# A nanobody against the strand surface of a DUF5753 domain-containing protein

A site built largely from β-strands poses a mixed chemical problem. On this DUF5753 domain-containing protein, the strands and adjoining loops present tryptophans and aliphatic side chains among hydroxyls, charges and backbone amides. A binder has to cover the nonpolar surface while compensating the polar groups for the water they lose.

Target sequence: MNTWATWTTQGVLAGHGGVRTVEVGVITGDLTLHTMWIDGEARLTVQYSGALDWFTVEGSPVPAADEATAREVHQRMVEAVKTGGGATAPAQG

Starting nanobody: EVKLVESGGGLVQPGGSLRLSCAASGFTSSIEAMAWYRQTPGKQRDLVADIFFNGYTNYGDSVKGRFTISRDNTKNTVYLQMNSLKPEDTAVYYCTAVEYVGDRTNSDNASWGQGTQVTVSS

Folding the sequences together gives this model.
Amino acid sequence: MNTWATWTTQGVLAGHGGVRTVEVGVITGDLTLHTMWIDGEARLTVQYSGALDWFTVEGSPVPAADEATAREVHQRMVEAVKTGGGATAPAQG
Amino acid sequence: EVKLVESGGGLVQPGGSLRLSCAASGFTSSIEAMAWYRQTPGKQRDLVADIFFNGYTNYGDSVKGRFTISRDNTKNTVYLQMNSLKPEDTAVYYCTAVEYVGDRTNSDNASWGQGTQVTVSS
């Protein structure tokens, strides 16, 4: 079986300038973030909280050799969205 | 406890189609992922397809382009549309589901159905 792990953080209030997405450009407001670690990658998506559509964060996927790294990527993405300014997927450290 | 009920298996000729269904019940939290696995005698179970809470899907290489996984949000039901079936697709197909556990969820917590037989032969 493929090993995977996911993290979801709801209620992330985007800072001014929001987060950049592949599908619809910049989004802002009350956002929900989802990170999936699978196949050595962290895959980051975002939605307007409570909506049905999910968008790919620009720069996703990012390399993540292990689950702990992907968890850190998720936490950094949450903080980047709170900062705003057209946030994109965090570079692996 | 999560209960998974598969249906839609059967006998079909090469090139034919089948649609598998799996209904989930008994969950106490949101379901992060649902998947189909298949197993032939003497082999390990192989991932056929999965679908995640955010709509992301993965397919095994041998079925990509021929099979489509989808989900009915109103019925907690996942489907596998199998087109262009080949004799090598013959297997028992198992449905799986993974509930959220806290804020972190992983593949180790899957519940499994009893399986449904798909047979592709002339």
């Amino acid at each position: 079986m493929n090993t995977w792990a996911t993290w979801t953080t709801q209620g992330v209030l985007a800072g001014h300038g929001g987060v950049r997405t592949v599908e619809v450009g910049v989004i802002t407001g009350d956002l929900t973030l989802h990170t999936m670690w699978i196949d050595g990658e962290a895959r980051l998506t975002v939605q307007y909280s409570g909506a049905l559509d999910w968008f790919t964060v620009e720069g996703s996927p990012v390399p993540a050799a292990d689950e702990a790294t992907a968890r850190e990527v998720h936490q950094r993405m949450v903080e980047a969205v709170k900062t705003g300014g057209g946030a994109t997927a965090p570079a692996q450290g | 406890e999560v209960k998974l009920v598969e249906s839609g298996g059967g006998l079909v000729q090469p090139g034919g189609s089948l649609r598998l269904s799996c209904a989930a019940s008994g969950f106490t939290s949101s379901i992060e992922a649902m998947a189909w696995y298949r197993q032939t005698p003497g082999k390990q179970r192989d991932l056929v397809a999965d679908i995640f809470f955010n709509g992301y899907t993965n397919y095994g290489d041998s079925v990509k382009g021929r099979f489509t996984i989808s989900r009915d949000n109103t019925k907690n039901t996942v489907y596998l549309q199998m087109n262009s079936l080949k004799p090598e697709d013959t297997a028992v197909y198992y449905c799986t589901a993974v509930e959220y556990v806290g804020d972190r969820t992983n593949s180790d917590n899957a519940s499994w159905g009893q399986g449904t037989q798909v047979t592709v032969s002339s």

All structures and binding outcomes here are computed predictions, not measurements. Numbering runs sequentially along each chain and follows no antibody scheme. Each mutant is made from, and compared with, the baseline, meaning the best design so far.

## Around target W4

In the starting model, all three of the nanobody's binding loops, CDR1, CDR2 and CDR3, converge on target W4.

V98I, in CDR3, ranks worse than the starting design. Binder V98 rests against target W4, whereas the mutant cannot be placed on the target with confidence. There may be little room for an extra carbon, but no reliable structure confirms this.

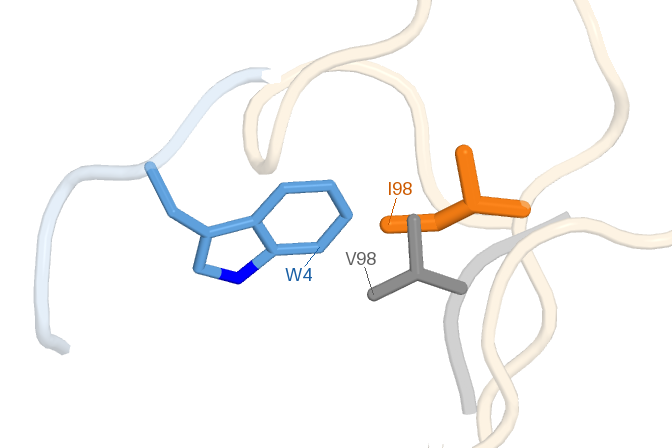
V98I beside target W4, with the old side chain gray, the new one orange and the target blue. Each close-up shows one of several predicted models, with close polar atoms joined by dashes; a bond that most other predictions lack is treated as absent in the text.

F52L, in CDR2, is predicted to bind worse. The phenylalanine lies across target W4, T6 and M36, and the leucine mutant has no dependable binding geometry. A flat ring plausibly covers this patch better than a smaller, branched side chain.

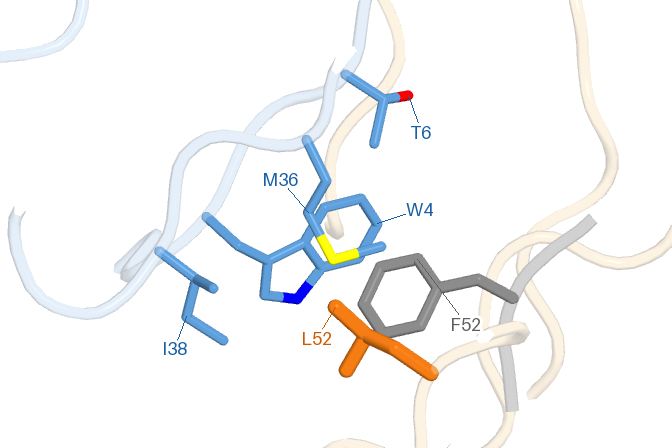
F52L with target W4, T6, M36 and I38.

Together, N58Y in CDR2 and T105V and S107P in CDR3 rank better and become the baseline. Binder N58 only grazes target I38, while the tyrosine lies against both I38 and D39. Binder V105 keeps the threonine's contact with target W4 and its backbone hydrogen bond to T6. Proline, lacking both an amide hydrogen and a hydroxyl, gives up the serine's hydrogen bonds to target W4 and sits against N2 and W4.

Nearby, binder F52 and Y56 gain contact with target I38, while binder N54 loses its hydrogen bonds to target H34 and T45. Packing seems to outweigh the lost polar bonds, though no single mutation can be credited.

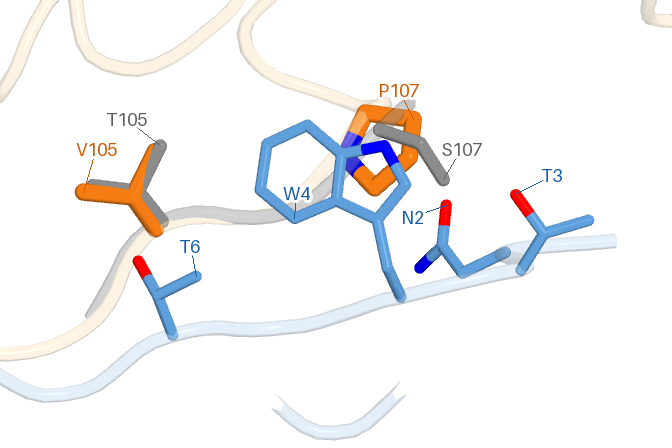
S107P and T105V with target N2, T3, W4 and T6.

## CDR2 and the target's N-terminal loop

The mutation F53W is predicted to be deleterious. Binder F53 touches target H34 and W54, but the tryptophan leaves both for T8. The larger ring probably fits the original niche poorly.

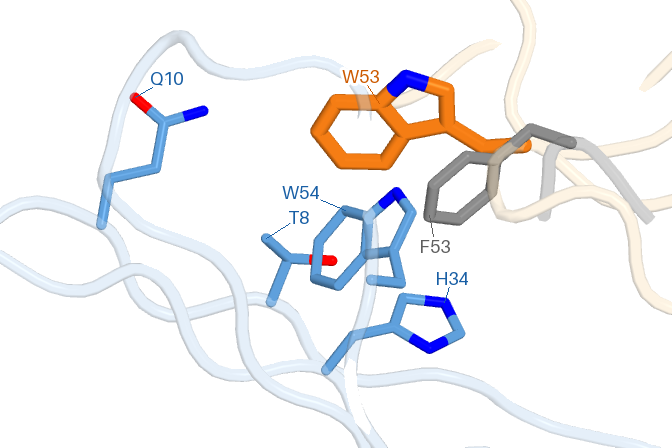
F53W with target T8, Q10, H34 and W54.

Y58R is predicted to bind better and is carried forward. Arginine preserves the contact with target I38, turns the contact with D39 into a salt bridge, and donates a hydrogen bond to the backbone of N2. Its hydrocarbon stem and charged tip appear well matched to a spot where a nonpolar side chain adjoins a carboxylate.

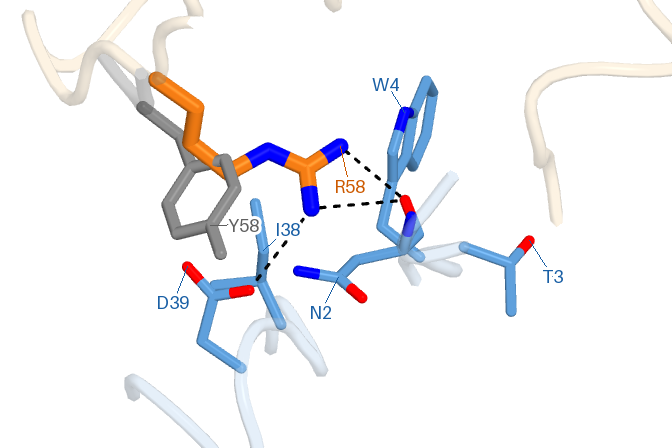
Y58R with target N2, T3, W4, I38 and D39.

With P107W, the design ranks worse. Either residue contacts target W4, so the larger ring finds no new partner, and binder D103 loses its backbone hydrogen bond to target T8. Proline's rigidity may help to hold CDR3 along the target strand.

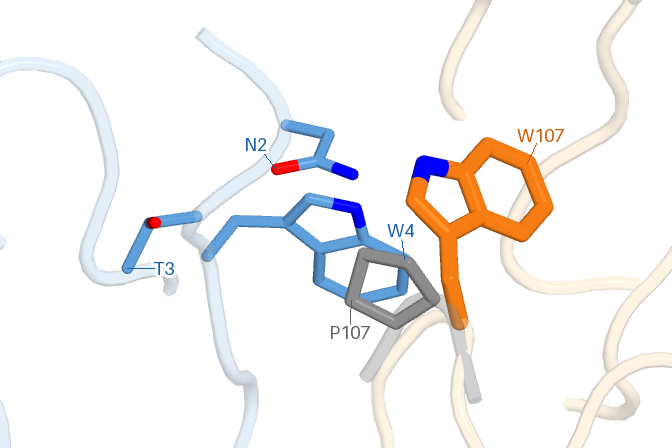
P107W with target N2, T3 and W4.

The combination of R58T, Y100W and N106E is predicted to bind worse. Threonine hardly reaches target I38 and forfeits the arginine's bonds to D39 and N2. In CDR3, W100 adds target W54 to the tyrosine's contact with T8, and E106 meets target A5 as the asparagine does. The losses at binder position 58 are the likeliest cause, although this mutant does not isolate them.

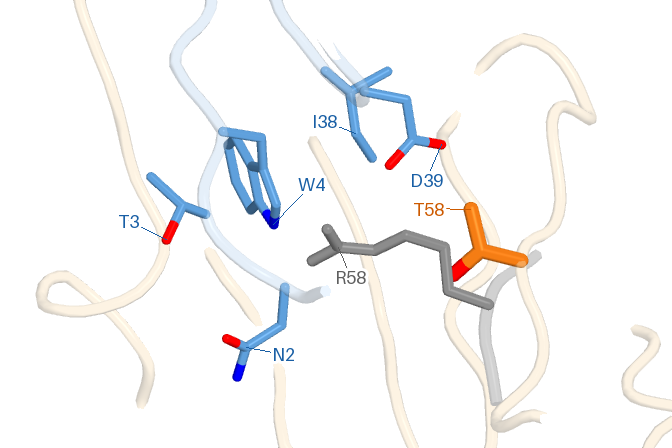
R58T with target N2, T3, W4, I38 and D39.

## The patch around target M36 and I38

A mutant carrying F52R, Y56W and P107G ranks far worse. In the baseline, binder F52 covers target W4, M36 and I38, and binder P107 touches target W4. Binder Y56 lies over target M36, I38 and R43 and hydrogen-bonds to D39. No trustworthy complex emerges for the mutant, so a buried charge, excess bulk and a looser loop are only possible explanations.

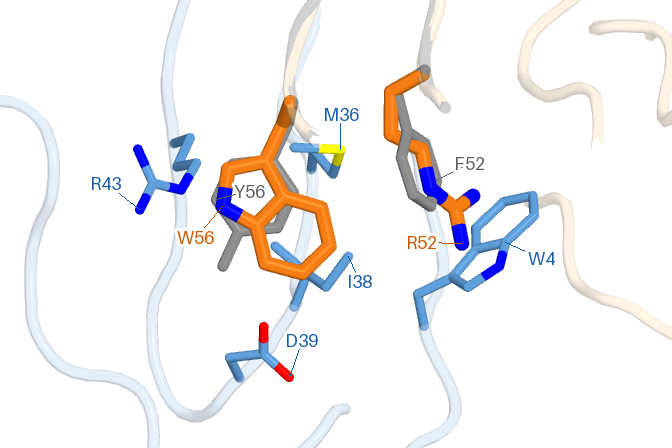
Y56W and F52R laid onto the earlier design's pose, with target W4, M36, I38, D39 and R43.

E32I and A33I in CDR1, combined with Y56M, are predicted to be strongly deleterious. Binder E32 and A33 both adjoin target W4, and the glutamate hydrogen-bonds to target H34. Isoleucine cannot make that bond and needs more room than alanine, while methionine lacks the tyrosine's ring and hydroxyl. The mutant's placement is too uncertain to say which matters.

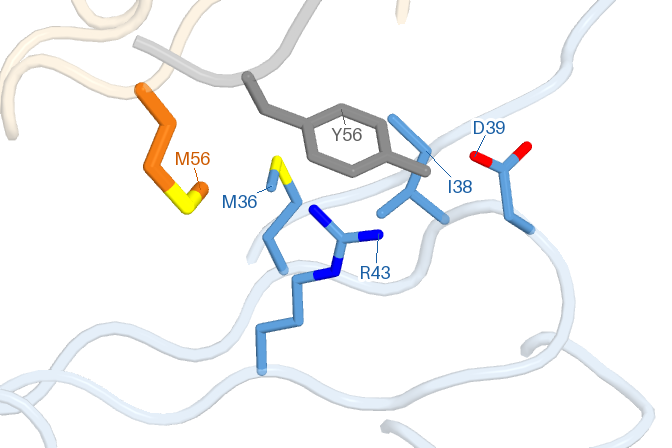
Y56M with target M36, I38, D39 and R43.

On its own, Y56R ranks worse. The arginine keeps target I38 and forms a salt bridge with D39, but it leaves M36 and brings positive charge close to target R43. Repulsion and lost packing may cost more than the ion pair returns, especially as binder R58 already pairs with that aspartate.

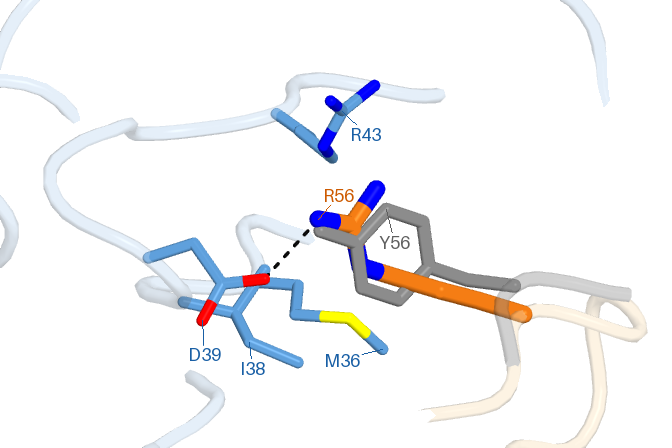
Y56R with target M36, I38, D39 and R43.

Combining R58N, N106V and P107S gives a design predicted to bind far worse. Binder N58 loses the bonds to target D39 and N2, and V106 merely brushes target A5, which the asparagine contacts fully. Binder F52 and Y56 also come away from target I38. The serine hydrogen-bonds to the backbone of target N2 and W4, and binder N54 bonds to target H34 and T45, but these gains apparently do not compensate.

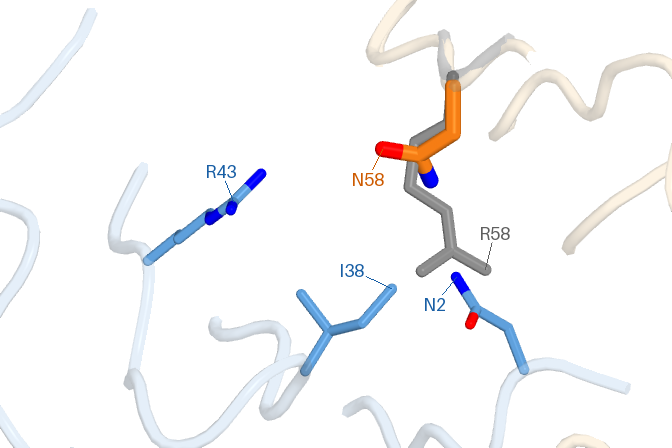
R58N with target N2, I38 and R43, the old binder laid onto the new pose.

F52Y, D103Y and P107L together rank far worse. They alter the ring covering target W4, M36 and I38, the residue whose backbone pairs with target T8, and the proline beside target W4. Burying a new hydroxyl could be costly, but without a reliable model of the complex the cause stays open.

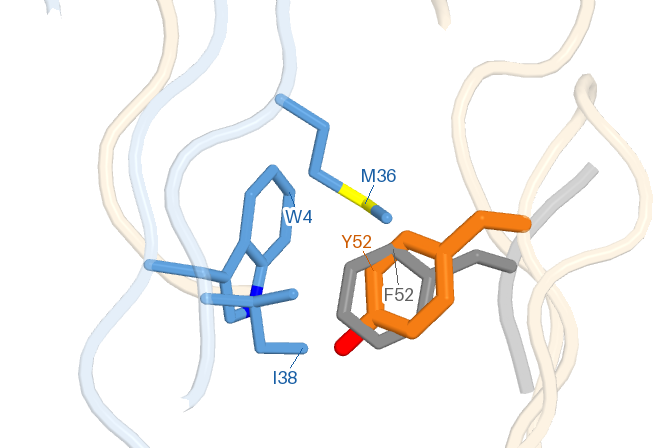
F52Y with target W4, M36 and I38.

## From target H34 to the strand paired with CDR3

F53I is predicted to be beneficial and joins the baseline. By this stage the phenylalanine contacts only target W54, whereas isoleucine reaches both H34 and W54. Taken with the tryptophan mutant, this suggests that the niche suits a compact hydrophobic group.

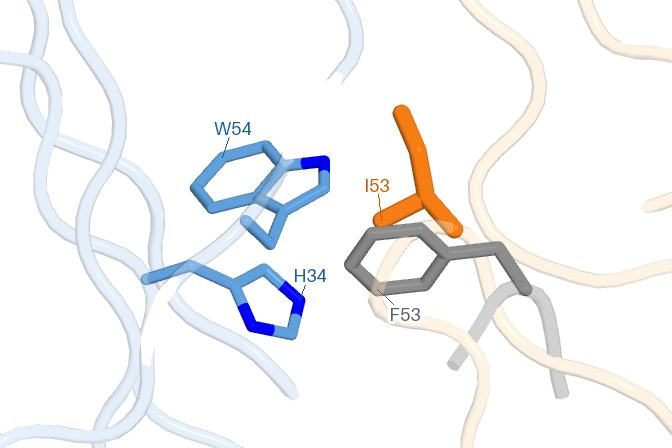
F53I with target H34 and W54.

The CDR3 mutations Y100I, R104Y and V105T rank better, and all are kept. Binder I100 largely withdraws from target T8, losing the tyrosine's hydrogen bond. Binder Y104 retains the contact with target W7, trades the arginine's salt bridge to E67 for a hydrogen bond, and adds packing against A5 and E67. Back as threonine, binder position 105 keeps its contacts with target W4 and T6. The broader footprint of Y104 is a plausible source of the gain, but it is not tested alone.

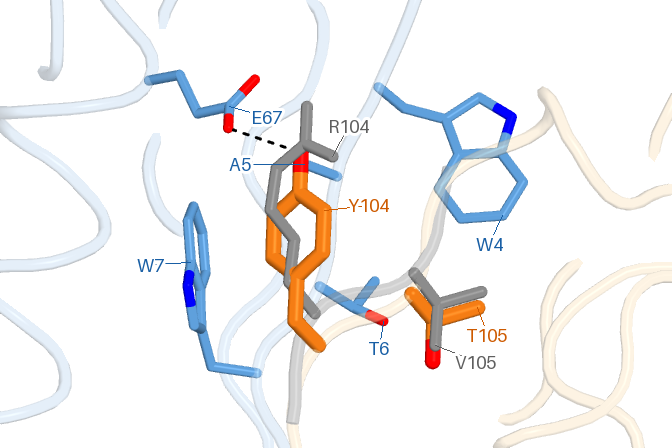
R104Y and V105T with target W4, A5, T6, W7 and E67.

## The centre of the interface and its polar rim

V98T is predicted to bind worse. Both side chains touch target W4, so the contacts do not explain the difference. Threonine has nearly the shape of valine, and its hydroxyl may be expensive to strip of water beside the indole.

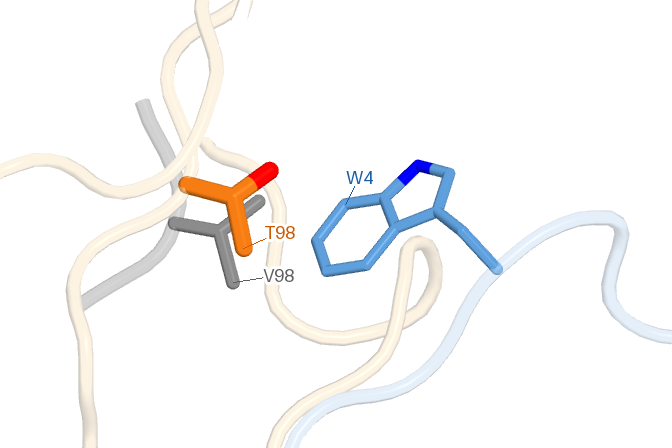
V98T with target W4.

The mutant with N54Y, N106I and P107L ranks far worse. Binder position 54 moves its contact from target T45 to H34 and M36, while binder I53 loses target H34. Binder I106 settles more closely on target A5, and L107 keeps the proline's contact with target W4. The tyrosine may crowd its neighbour, or CDR3 may suffer from losing proline.

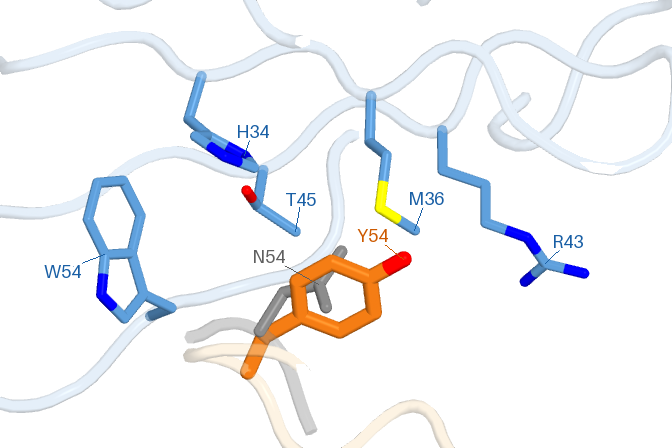
N54Y with target H34, M36, R43, T45 and W54.

For F52W, the predicted effect is deleterious. Tryptophan reaches the same target residues as phenylalanine: W4, M36 and I38. However, binder E32 and A33 lose contact with target W4, and binder R58 loses its bond to target N2. The added bulk seems to disturb the surrounding fit.

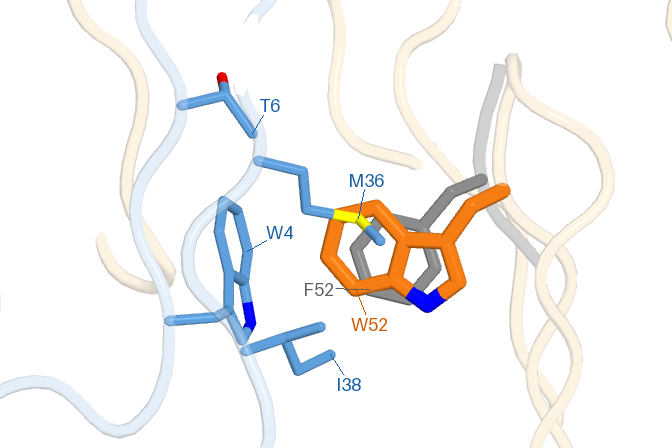
F52W with target W4, T6, M36 and I38.

Y56K ranks worse. Like arginine at this position, lysine keeps target I38 and pairs with D39, but abandons M36 and approaches the positive R43. The repeated pattern suggests that a neutral ring suits this spot better than a cation.

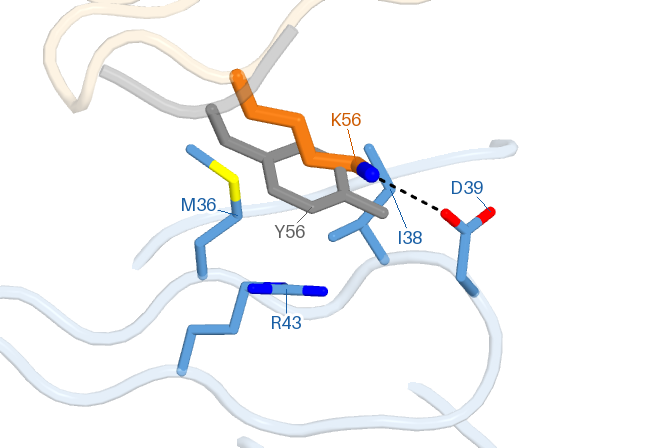
Y56K with target M36, I38, D39 and R43.

The E32S mutant is predicted to bind worse. Glutamate lies against target W4, T6 and H34 and hydrogen-bonds to T6 and H34, while serine scarcely reaches any of them. Polarity alone appears insufficient without the length to span the gap.

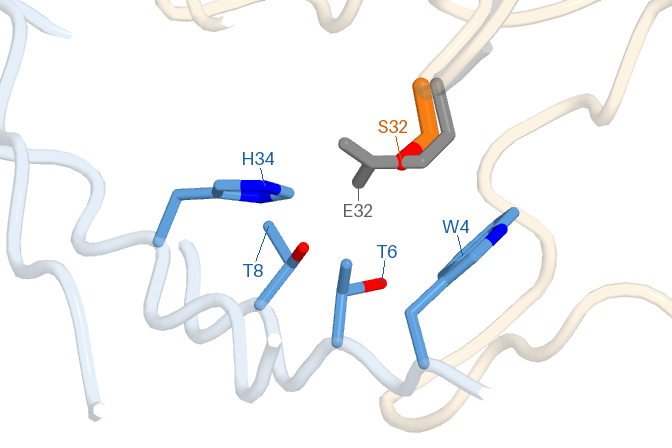
E32S with target W4, T6, T8 and H34.

## The interface as a whole

The best design of the series differs from the start by F53I, N58R, Y100I, R104Y and S107P. It ranks far better than the starting nanobody, and its interface is predicted with confidence.

Final sequence: EVKLVESGGGLVQPGGSLRLSCAASGFTSSIEAMAWYRQTPGKQRDLVADIFINGYTRYGDSVKGRFTISRDNTKNTVYLQMNSLKPEDTAVYYCTAVEIVGDYTNPDNASWGQGTQVTVSS

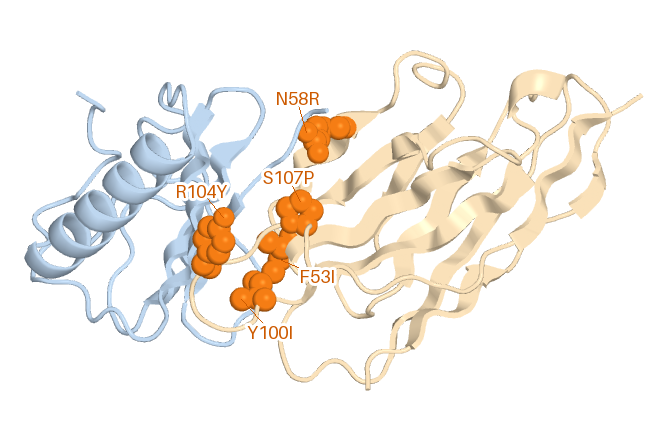
The final complex, with the target pale blue, the binder pale orange and side chains that differ from the start as orange spheres.

The predictions favor a closely fitted enclosure for target W4, made from binder E32, A33, F52, V98, T105 and P107. Phenylalanine is preferred at 52, valine at 98 and proline at 107, while position 32 benefits from a long hydrogen-bond acceptor that reaches target T6 and H34.

In CDR2, they favor a compact hydrophobe at 53 against target H34 and W54, tyrosine at 56 over target M36 and I38, and arginine at 58 to pair with target D39. In CDR3, the favored design pairs the backbone of D103 and T105 with target T8 and T6. Position 105 keeps that pairing as either threonine or valine. Tyrosine at 104, against target W7 and E67, is supported only as part of a combination.

The predictions argue against extra bulk at binder positions 52, 53, 98 and 107, smaller side chains at 32 and 52, a hydroxyl at 98, and positive charge at 56. A salt bridge to target D39 accompanies better predicted binding from position 58, but not from position 56, where it sacrifices packing and places like charges side by side.